Fitting a minibinder to the surface of MutT

How can a small protein hold on to a surface where greasy side chains, charges and exposed backbone lie side by side? Nonpolar groups need to be covered, while polar groups taken out of water need new partners. That is the problem posed by this site on 8-oxo-dGTP pyrophosphatase MutT, a NUDIX protein from Alphaproteobacteria. All structures and outcomes here are computed predictions, untested by experiment.

Target sequence: MPRKAKQRQRPGQQFAALPVKNVDGETLVLLVTSRETGRWVLPKGWREKNLSGPELAAKEAYEEAGIVGVVQDKPIGSYGYLKRLPKGQLKPCLVKVFPMRVDDLLDTWPEARQRRRQWFTFAQAALNVDEAELVELFLNLAKPVD

Starting binder: MRRRNHSPRMRRLLELALRVTKKLVRPFFERALEENDERAFRRIDRFQRAFRKVYTARPEETAEKFDEFMDELNELRQ

A model of the two together, with the target as the first chain:
């Protein structure tokens, strides 16, 4: 009987939209509050068997934030985070992030009563999210540099 | 006067915290996954919380929060 090797834990896979618009030459990103903690996050959800990453990101952007728009097929980045479960357990998750052009924001949407949504500059978004790699992603997008 | 909201020293501390965190978070996360190590995840969580406290600190708090961040970094690397 082979001794079982120490098994690598597989992180939960999520897909997020990075919903953006340009206003007067400045790019803004739309964030929503997490239902569990009220912290600002990108619209995101767990992988689903019948949806591609971009399709899942689009679905979550609609459901969580009331966004209508176009999600790009190519991810712009990813980040890891530790999701708090009941009783203090931590679930490791990896999130692929897909850019999304926002064409419209609906006034009613599936989770409107559960979540707030707000536009931020990338620099402001970096100050409002908890995940270090997401902070880095936003700061990289906040250019210019000087 | 507040056009320059942070002293050069405070800016350097923030930049150092960001650079260290960028370099270390993913490798430690991957190692914790590989070893299936619940305690390592808790150390990573504390470290990221400490980073956030530095990064969002008011100017007068930055040095104190940076010291706490360095303590958590030392714990993470144990």
């Amino acid at each position: 009987m082979p001794r079982k090797a120490k098994q690598r834990q597989r992180p939960g896979q999520q897909f997020a939209a990075l919903p953006v618009k340009n206003v007067d030459g400045e790019t803004l990103v739309l964030l929503v509050t997490s239902r569990e903690t009220g912290r600002w996050v990108l619209p995101k959800g767990w992988r689903e068997k019948n949806l591609s990453g971009p399709e899942l990101a689009a679905k979550e952007a609609y459901e969580e934030a009331g966004i209508v728009g176009v999600v790009q097929d190519k991810p712009i980045g990813s980040y890891g985070y530790l999701k708090r479960l009941p009783k203090g357990q931590l679930k490791p998750c990896l999130v692929k992030v897909f850019p999304m052009r926002v064409d419209d924001l609906l006034d009613t949407w599936p989770e409107a009563r559960q979540r707030r949504r707000q536009w931020f500059t990338f620099a402001q978004a970096a100050l409002n999210v908890d995940e270090a790699e997401l902070v880095e992603l936003f700061l990289n997008l906040a250019k210019p540099v000087d | 006067m507040r056009r320059r909201n942070h002293s050069p020293r405070m800016r350097r501390l923030l930049e150092l915290a960001l650079r260290v965190t960028k370099k270390l978070v993913r490798p430690f996360f991957e190692r914790a996954l590989e070893e299936n190590d619940e305690r390592a995840f808790r150390r990573i969580d504390r470290f990221q919380r400490a980073f956030r406290k530095v990064y969002t600190a008011r100017p007068e708090e930055t040095a104190e929060k940076f010291d706490e961040f360095m303590d958590e970094l030392n714990e993470l690397r144990q």

The 78-residue binder meets the target mainly through two helices. Each mutant is made from, and compared with, the best design so far, called the template. At first this is the starting binder, and every replacement is in the binder.

What is your best estimate of how F29->W affects binding? It weakens it, by this estimate. F29, in the first helix, rests against the target's strand residues L82, P92 and L94. Tryptophan keeps P92 and L94 and reaches P11, G80 and C93, but leaves L82. Wider contact may not make up for a poorer fit against that leucine.

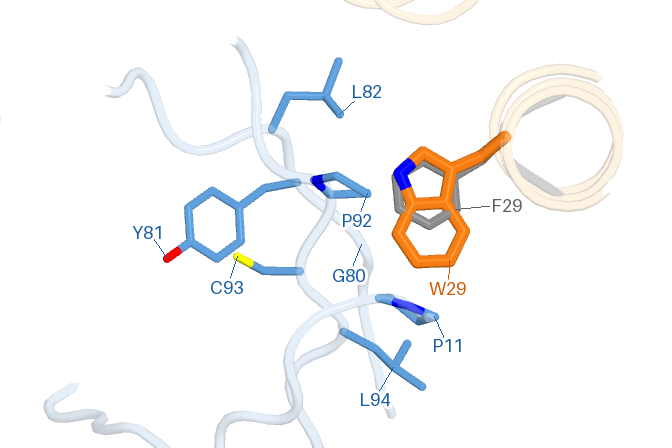
F29->W near target P11, G80, L82, P92 and L94, with the old side chain gray, the new one orange and target residues blue. Only one of the repeated predictions is pictured each time, with dashes for its possible hydrogen bonds; the text follows the consensus of the predictions, so the two can differ.

Does D45->N leave the binder holding the target better or worse than the template does? Far worse, the prediction says. D45, in the second helix, forms a salt bridge with target R84 and lies against L90. Asparagine keeps L90 and adds L82, but cannot form the bridge. Since the two side chains are nearly the same shape, the missing charge is the likely cause.

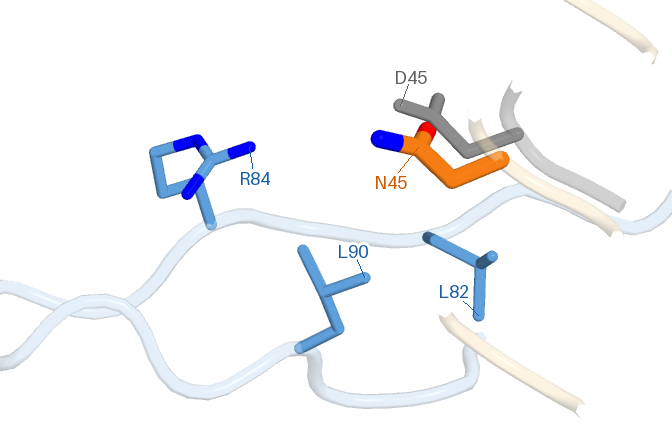
D45->N with target L82, R84 and L90.

What is F51->V likely to do to binding? Little or nothing is predicted, and the template stays. F51, in the second helix, covers the target's helical A132 and V135, whereas valine reaches only A132. Elsewhere, binder Q48 loses its hydrogen bond to the target backbone while binder R26 and N36 gain such bonds, so the changes may offset one another.

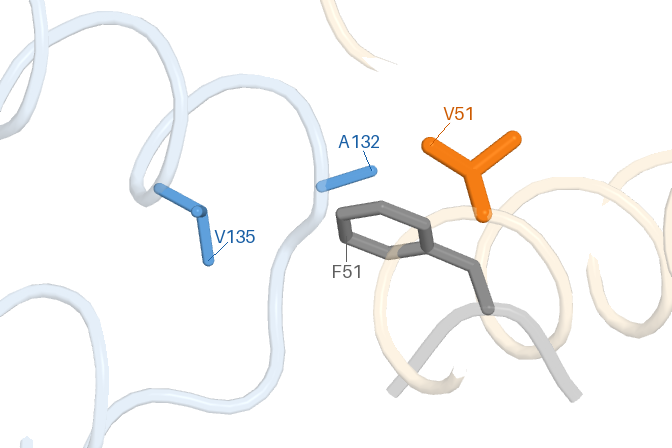
F51->V with target A132 and V135.

Would the E35->N/Y55->H mutant bind more weakly than the template, or more strongly? Much more weakly, by prediction. Position 35, in the first helix, only grazes target K6 either way. Y55, in the second, spreads over target A126, L127, V135 and L139. Histidine keeps L127 and hydrogen-bonds to the A126 backbone, but leaves V135 and L139, and binder Q48 and R52 lose their backbone hydrogen bonds. The smaller, more polar ring is the likelier culprit, though it is not tested alone.

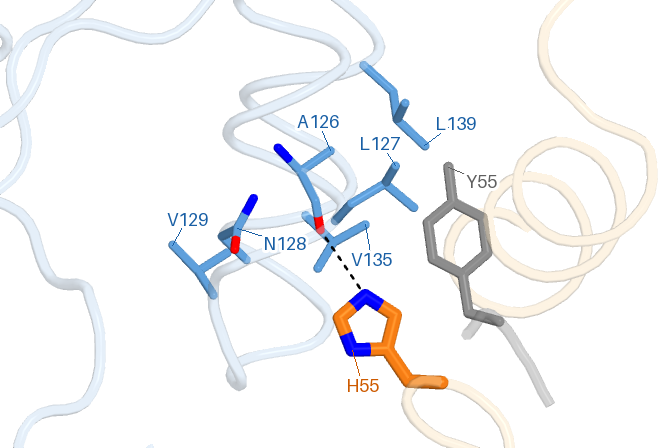
Y55->H with target A126, L127, V135 and L139.

Would you estimate that E30->K/E38->A strengthens, weakens or preserves binding? It weakens it greatly, by this estimate, leaving no reliable binding pose. E30, in the first helix, pairs with R8 in a target loop, while E38, in the second, merely brushes target Q89 and L90. Lysine would turn an attraction to R8 into a repulsion, a plausible cause, although the alanine may contribute.

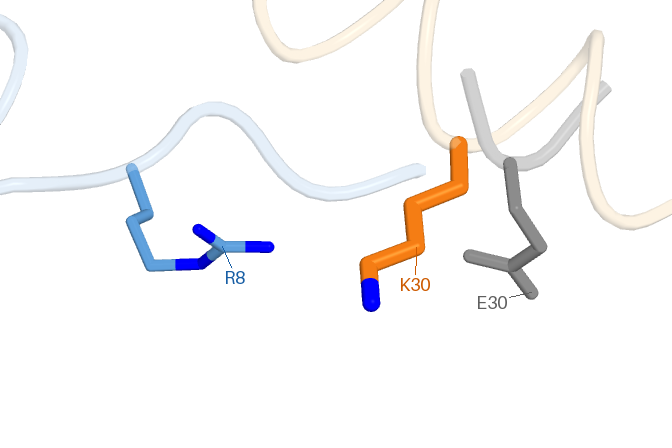
E30->K with target R8.

Is binding better or worse with Q48->R? Far worse in the model, which cannot place the binder with confidence. Q48, in the second helix, hydrogen-bonds to the backbone of target A132. Arginine might seem suited to the target's nearby D130 and E131, but it is longer and has no side-chain acceptor. Its bulk or its hydrogen-bonding pattern may be a poor match here.

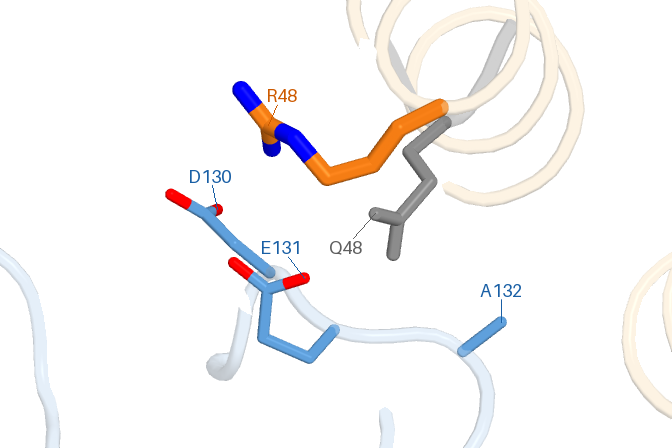
Q48->R with target D130, E131 and A132.

What is R26->V/N36->S likely to do to binding? It is predicted to diminish it sharply, and the pose becomes uncertain. R26, in the first helix, lies along target E133 and forms a salt bridge with it. N36, in the loop between the helices, rests on target Q9. Valine has neither the reach nor the charge for the bridge, but its effect cannot be separated from that of the shorter serine.

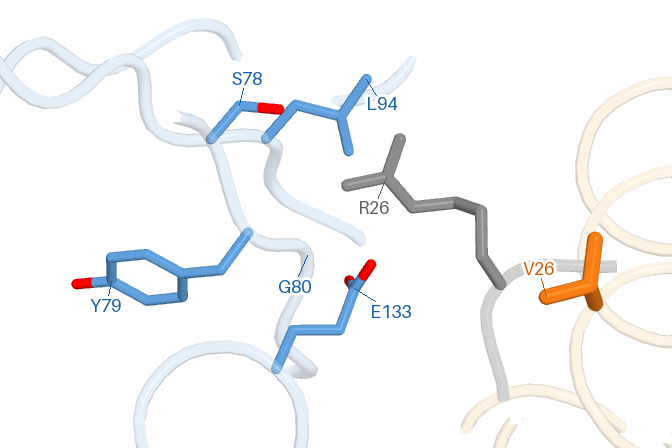
R26->V, laid onto the template's pose, with target S78, Y79, G80, L94 and E133.

Would R49->Q/F51->Y bind more weakly or more strongly? Much more weakly, according to the prediction. In the second helix, glutamine removes R49's like-charge encounter with target R84, which ought to be welcome. Tyrosine at 51, however, keeps target A132 and loses V135, and binder F29 slips off target L82 and L94. The added hydroxyl may disturb the fit, though either replacement could be responsible.

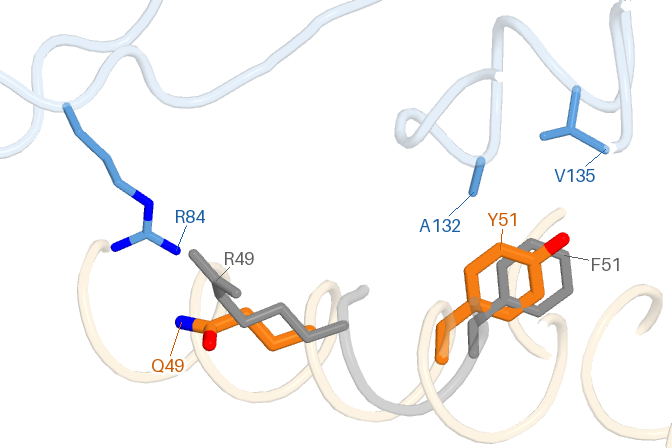
R49->Q/F51->Y with target R84, A132 and V135.

What is your estimate for F41->L/T56->A? Binding weakens greatly, by this estimate. F41, in the second helix, spans target L82 and P92, but leucine reaches only P92. Alanine at 56, further along that helix, gives up just a faint touch on target L127. The salt bridge from binder E30 to target R8 also disappears. Losing the ring's coverage seems the likelier cause, without proof from this pair.

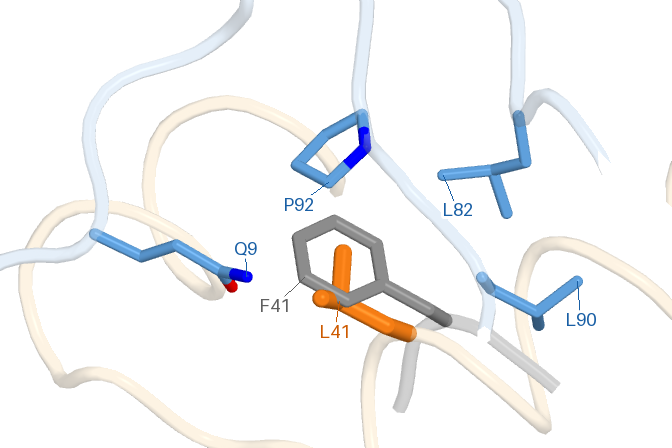
F41->L with target Q9, L82, L90 and P92.

Does R52->K leave binding better or worse? Better, by prediction, and this mutant becomes the template. R52, in the second helix, hydrogen-bonds to the backbone of target L127 and V129, lies against N128 and forms a salt bridge with D130. Lysine keeps only the V129 bond, while binder R26 gains one to the backbone of target S78. These contacts do not readily explain the improvement; perhaps a compact ammonium group sits more easily among the backbone carbonyls.

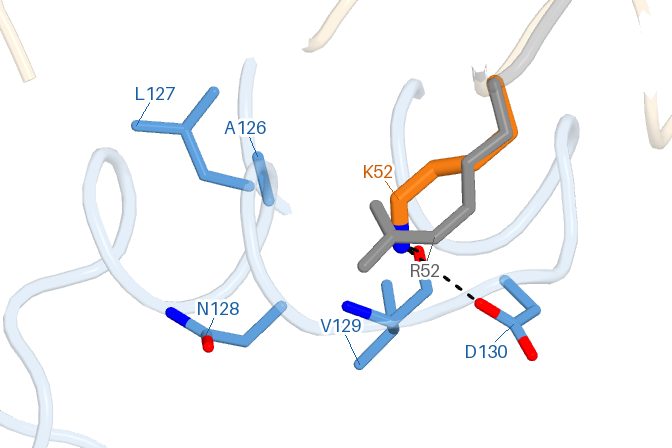
R52->K with target L127, N128, V129 and D130.

What is R4->M/R26->L likely to do to binding? A steep decline is predicted, with no dependable pose. R4, in the binder's opening loop, has no lasting target contact. R26 now hydrogen-bonds to target S78 as well as pairing with E133, and leucine can do neither. Both mutants with a nonpolar residue at 26 fare badly, which suggests that the arginine matters, although each carries another replacement.

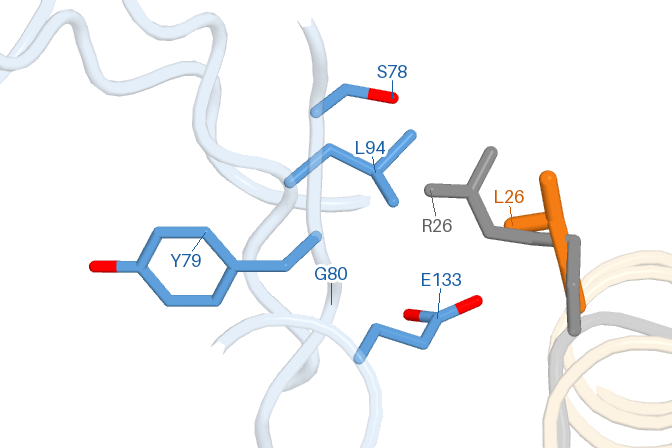
R26->L with target S78, Y79, G80, L94 and E133.

Would N36->K/F51->W bind more weakly than the template, or more strongly? Much more weakly in the model, which settles on no trustworthy arrangement. Lysine replaces the asparagine resting on target Q9, bringing positive charge toward a loop that already holds K6 and R8. Tryptophan may be too bulky for F51's place on target A132 and V135. Either could account for the result.

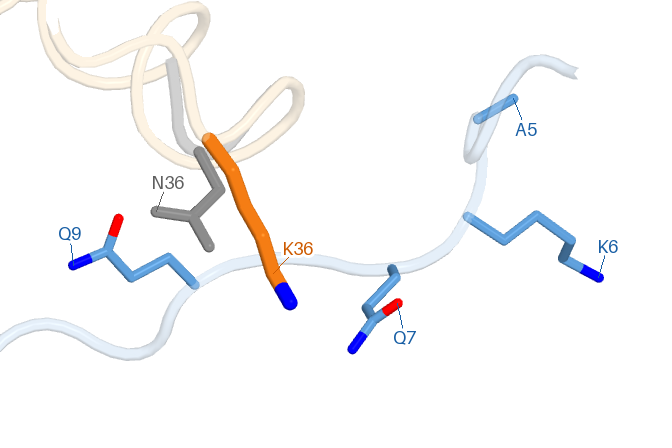
N36->K with target A5, K6, Q7 and Q9.

Does R4->H/Y55->G strengthen, weaken or preserve binding? It weakens it severely, by this estimate, and the pose is in doubt. R4 again has no steady contact to lose. Glycine at 55 removes the whole side chain covering target A126, L127, V135 and L139, and can also loosen a helix. Together with the histidine mutant, this suggests that the patch needs a large nonpolar surface.

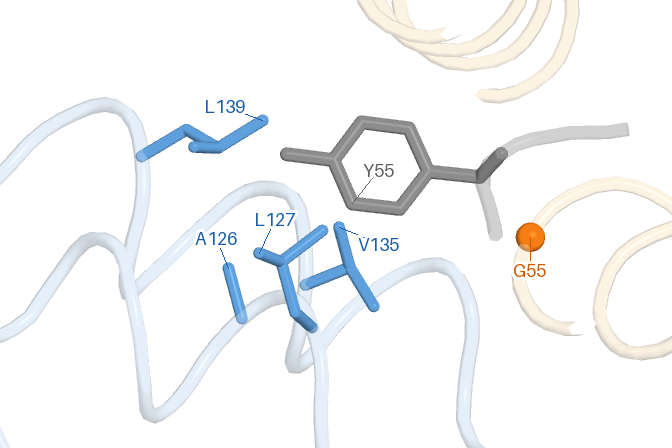
Y55->G with target A126, L127, V135 and L139.

Is binding better or worse with F51->V, now that the template carries K52? Far worse, the prediction says. Valine again keeps target A132 and loses V135, and binder Q48 again loses its backbone hydrogen bond. This time the salt bridge from binder K22 to target E136 also breaks, despite some new packing elsewhere. The earlier tolerance of valine may have depended on the neighbouring R52, so a harmless replacement need not stay harmless in another template.

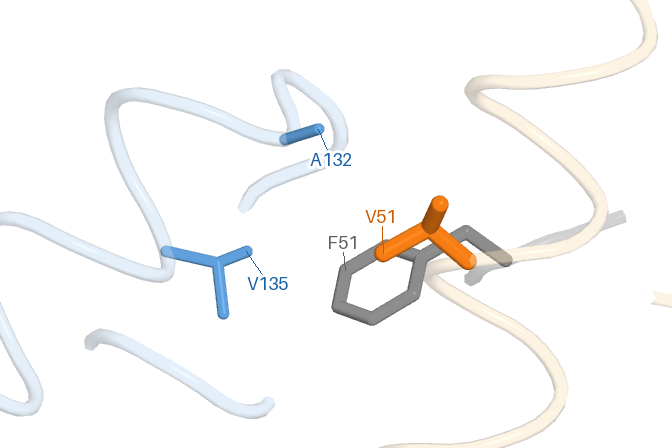
F51->V with target A132 and V135.

What is F41->M/K52->R likely to do to binding? It is expected to diminish it greatly. In this template F41 covers target L82, L90 and P92, of which methionine keeps only P92. Arginine at 52 regains the salt bridge to target D130, but loses the V129 backbone bond and approaches the target's positive R39. Both may hurt, since the reversal undoes a predicted gain and methionine, like leucine, leaves L82.

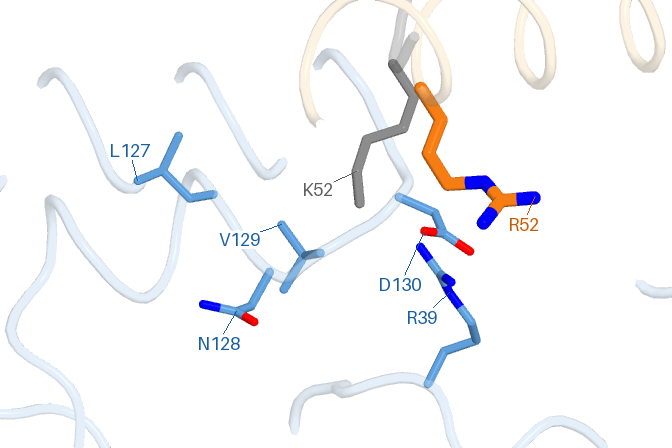
K52->R with target R39, L127, N128, V129 and D130.

Would E38->Q/Q48->E bind more weakly or more strongly? More strongly, by prediction, and both replacements enter the template. Where E38 only skimmed the target strand, glutamine rests on Q89 and hydrogen-bonds to the L90 backbone. Glutamate at 48 keeps the packing and backbone hydrogen bond at target A132, despite the acidic D130 and E131 nearby. The new contacts at 38 offer one explanation, but neither replacement is tested alone.

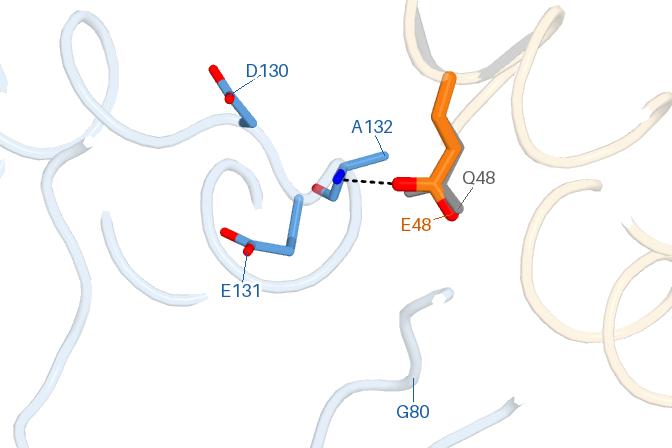
Q48->E with target G80, D130, E131 and A132.

What is your best estimate for K22->N? It weakens binding greatly, by this estimate. K22, in the first helix, forms a salt bridge with target E136. Asparagine hydrogen-bonds to E136 and the A132 backbone and touches E133, while binder E30 loses its bridge to target R8. Neutral bonds from a shorter side chain apparently cannot stand in for the charge pair, and may shift the helix.

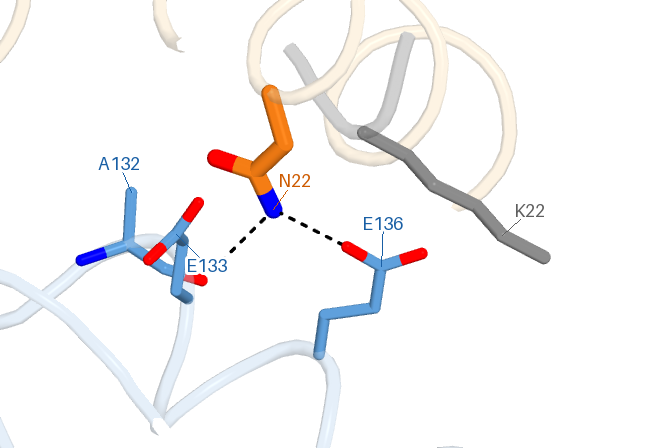
K22->N with target A132, E133 and E136.

The best design overall carries E38->Q/Q48->E/R52->K. It is predicted to bind far better than the starting binder, and its interface is modelled with confidence.

Final binder: MRRRNHSPRMRRLLELALRVTKKLVRPFFERALEENDQRAFRRIDRFERAFKKVYTARPEETAEKFDEFMDELNELRQ

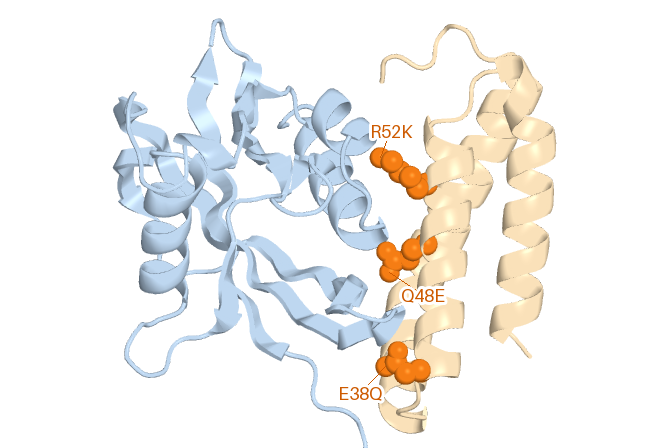
The whole final complex, with the target pale blue, the binder pale orange and side chains that differ from the start as orange spheres.

What, then, does this target want from a binder? The predictions favor aromatic cover for two nonpolar patches: binder F29 and F41 on the strands around target L82 and P92, and binder F51 and Y55 on the helical surface around target V135 and L139. They also favor complementary charges, with binder K22 and R26 facing target E136 and E133, and binder E30 and D45 facing target R8 and R84. Single replacements support this most directly at 22, 29 and 45, and at 51 once K52 is present.

Against the exposed target backbone, the predictions favor lysine at binder position 52 and, as a pair, glutamine at 38 and glutamate at 48. They argue against neutralizing or reversing the salt bridges, shrinking the aromatic side chains, and placing tryptophan at 29 or arginine at 48. Extra contacts seem to count for little when they displace a well-matched one.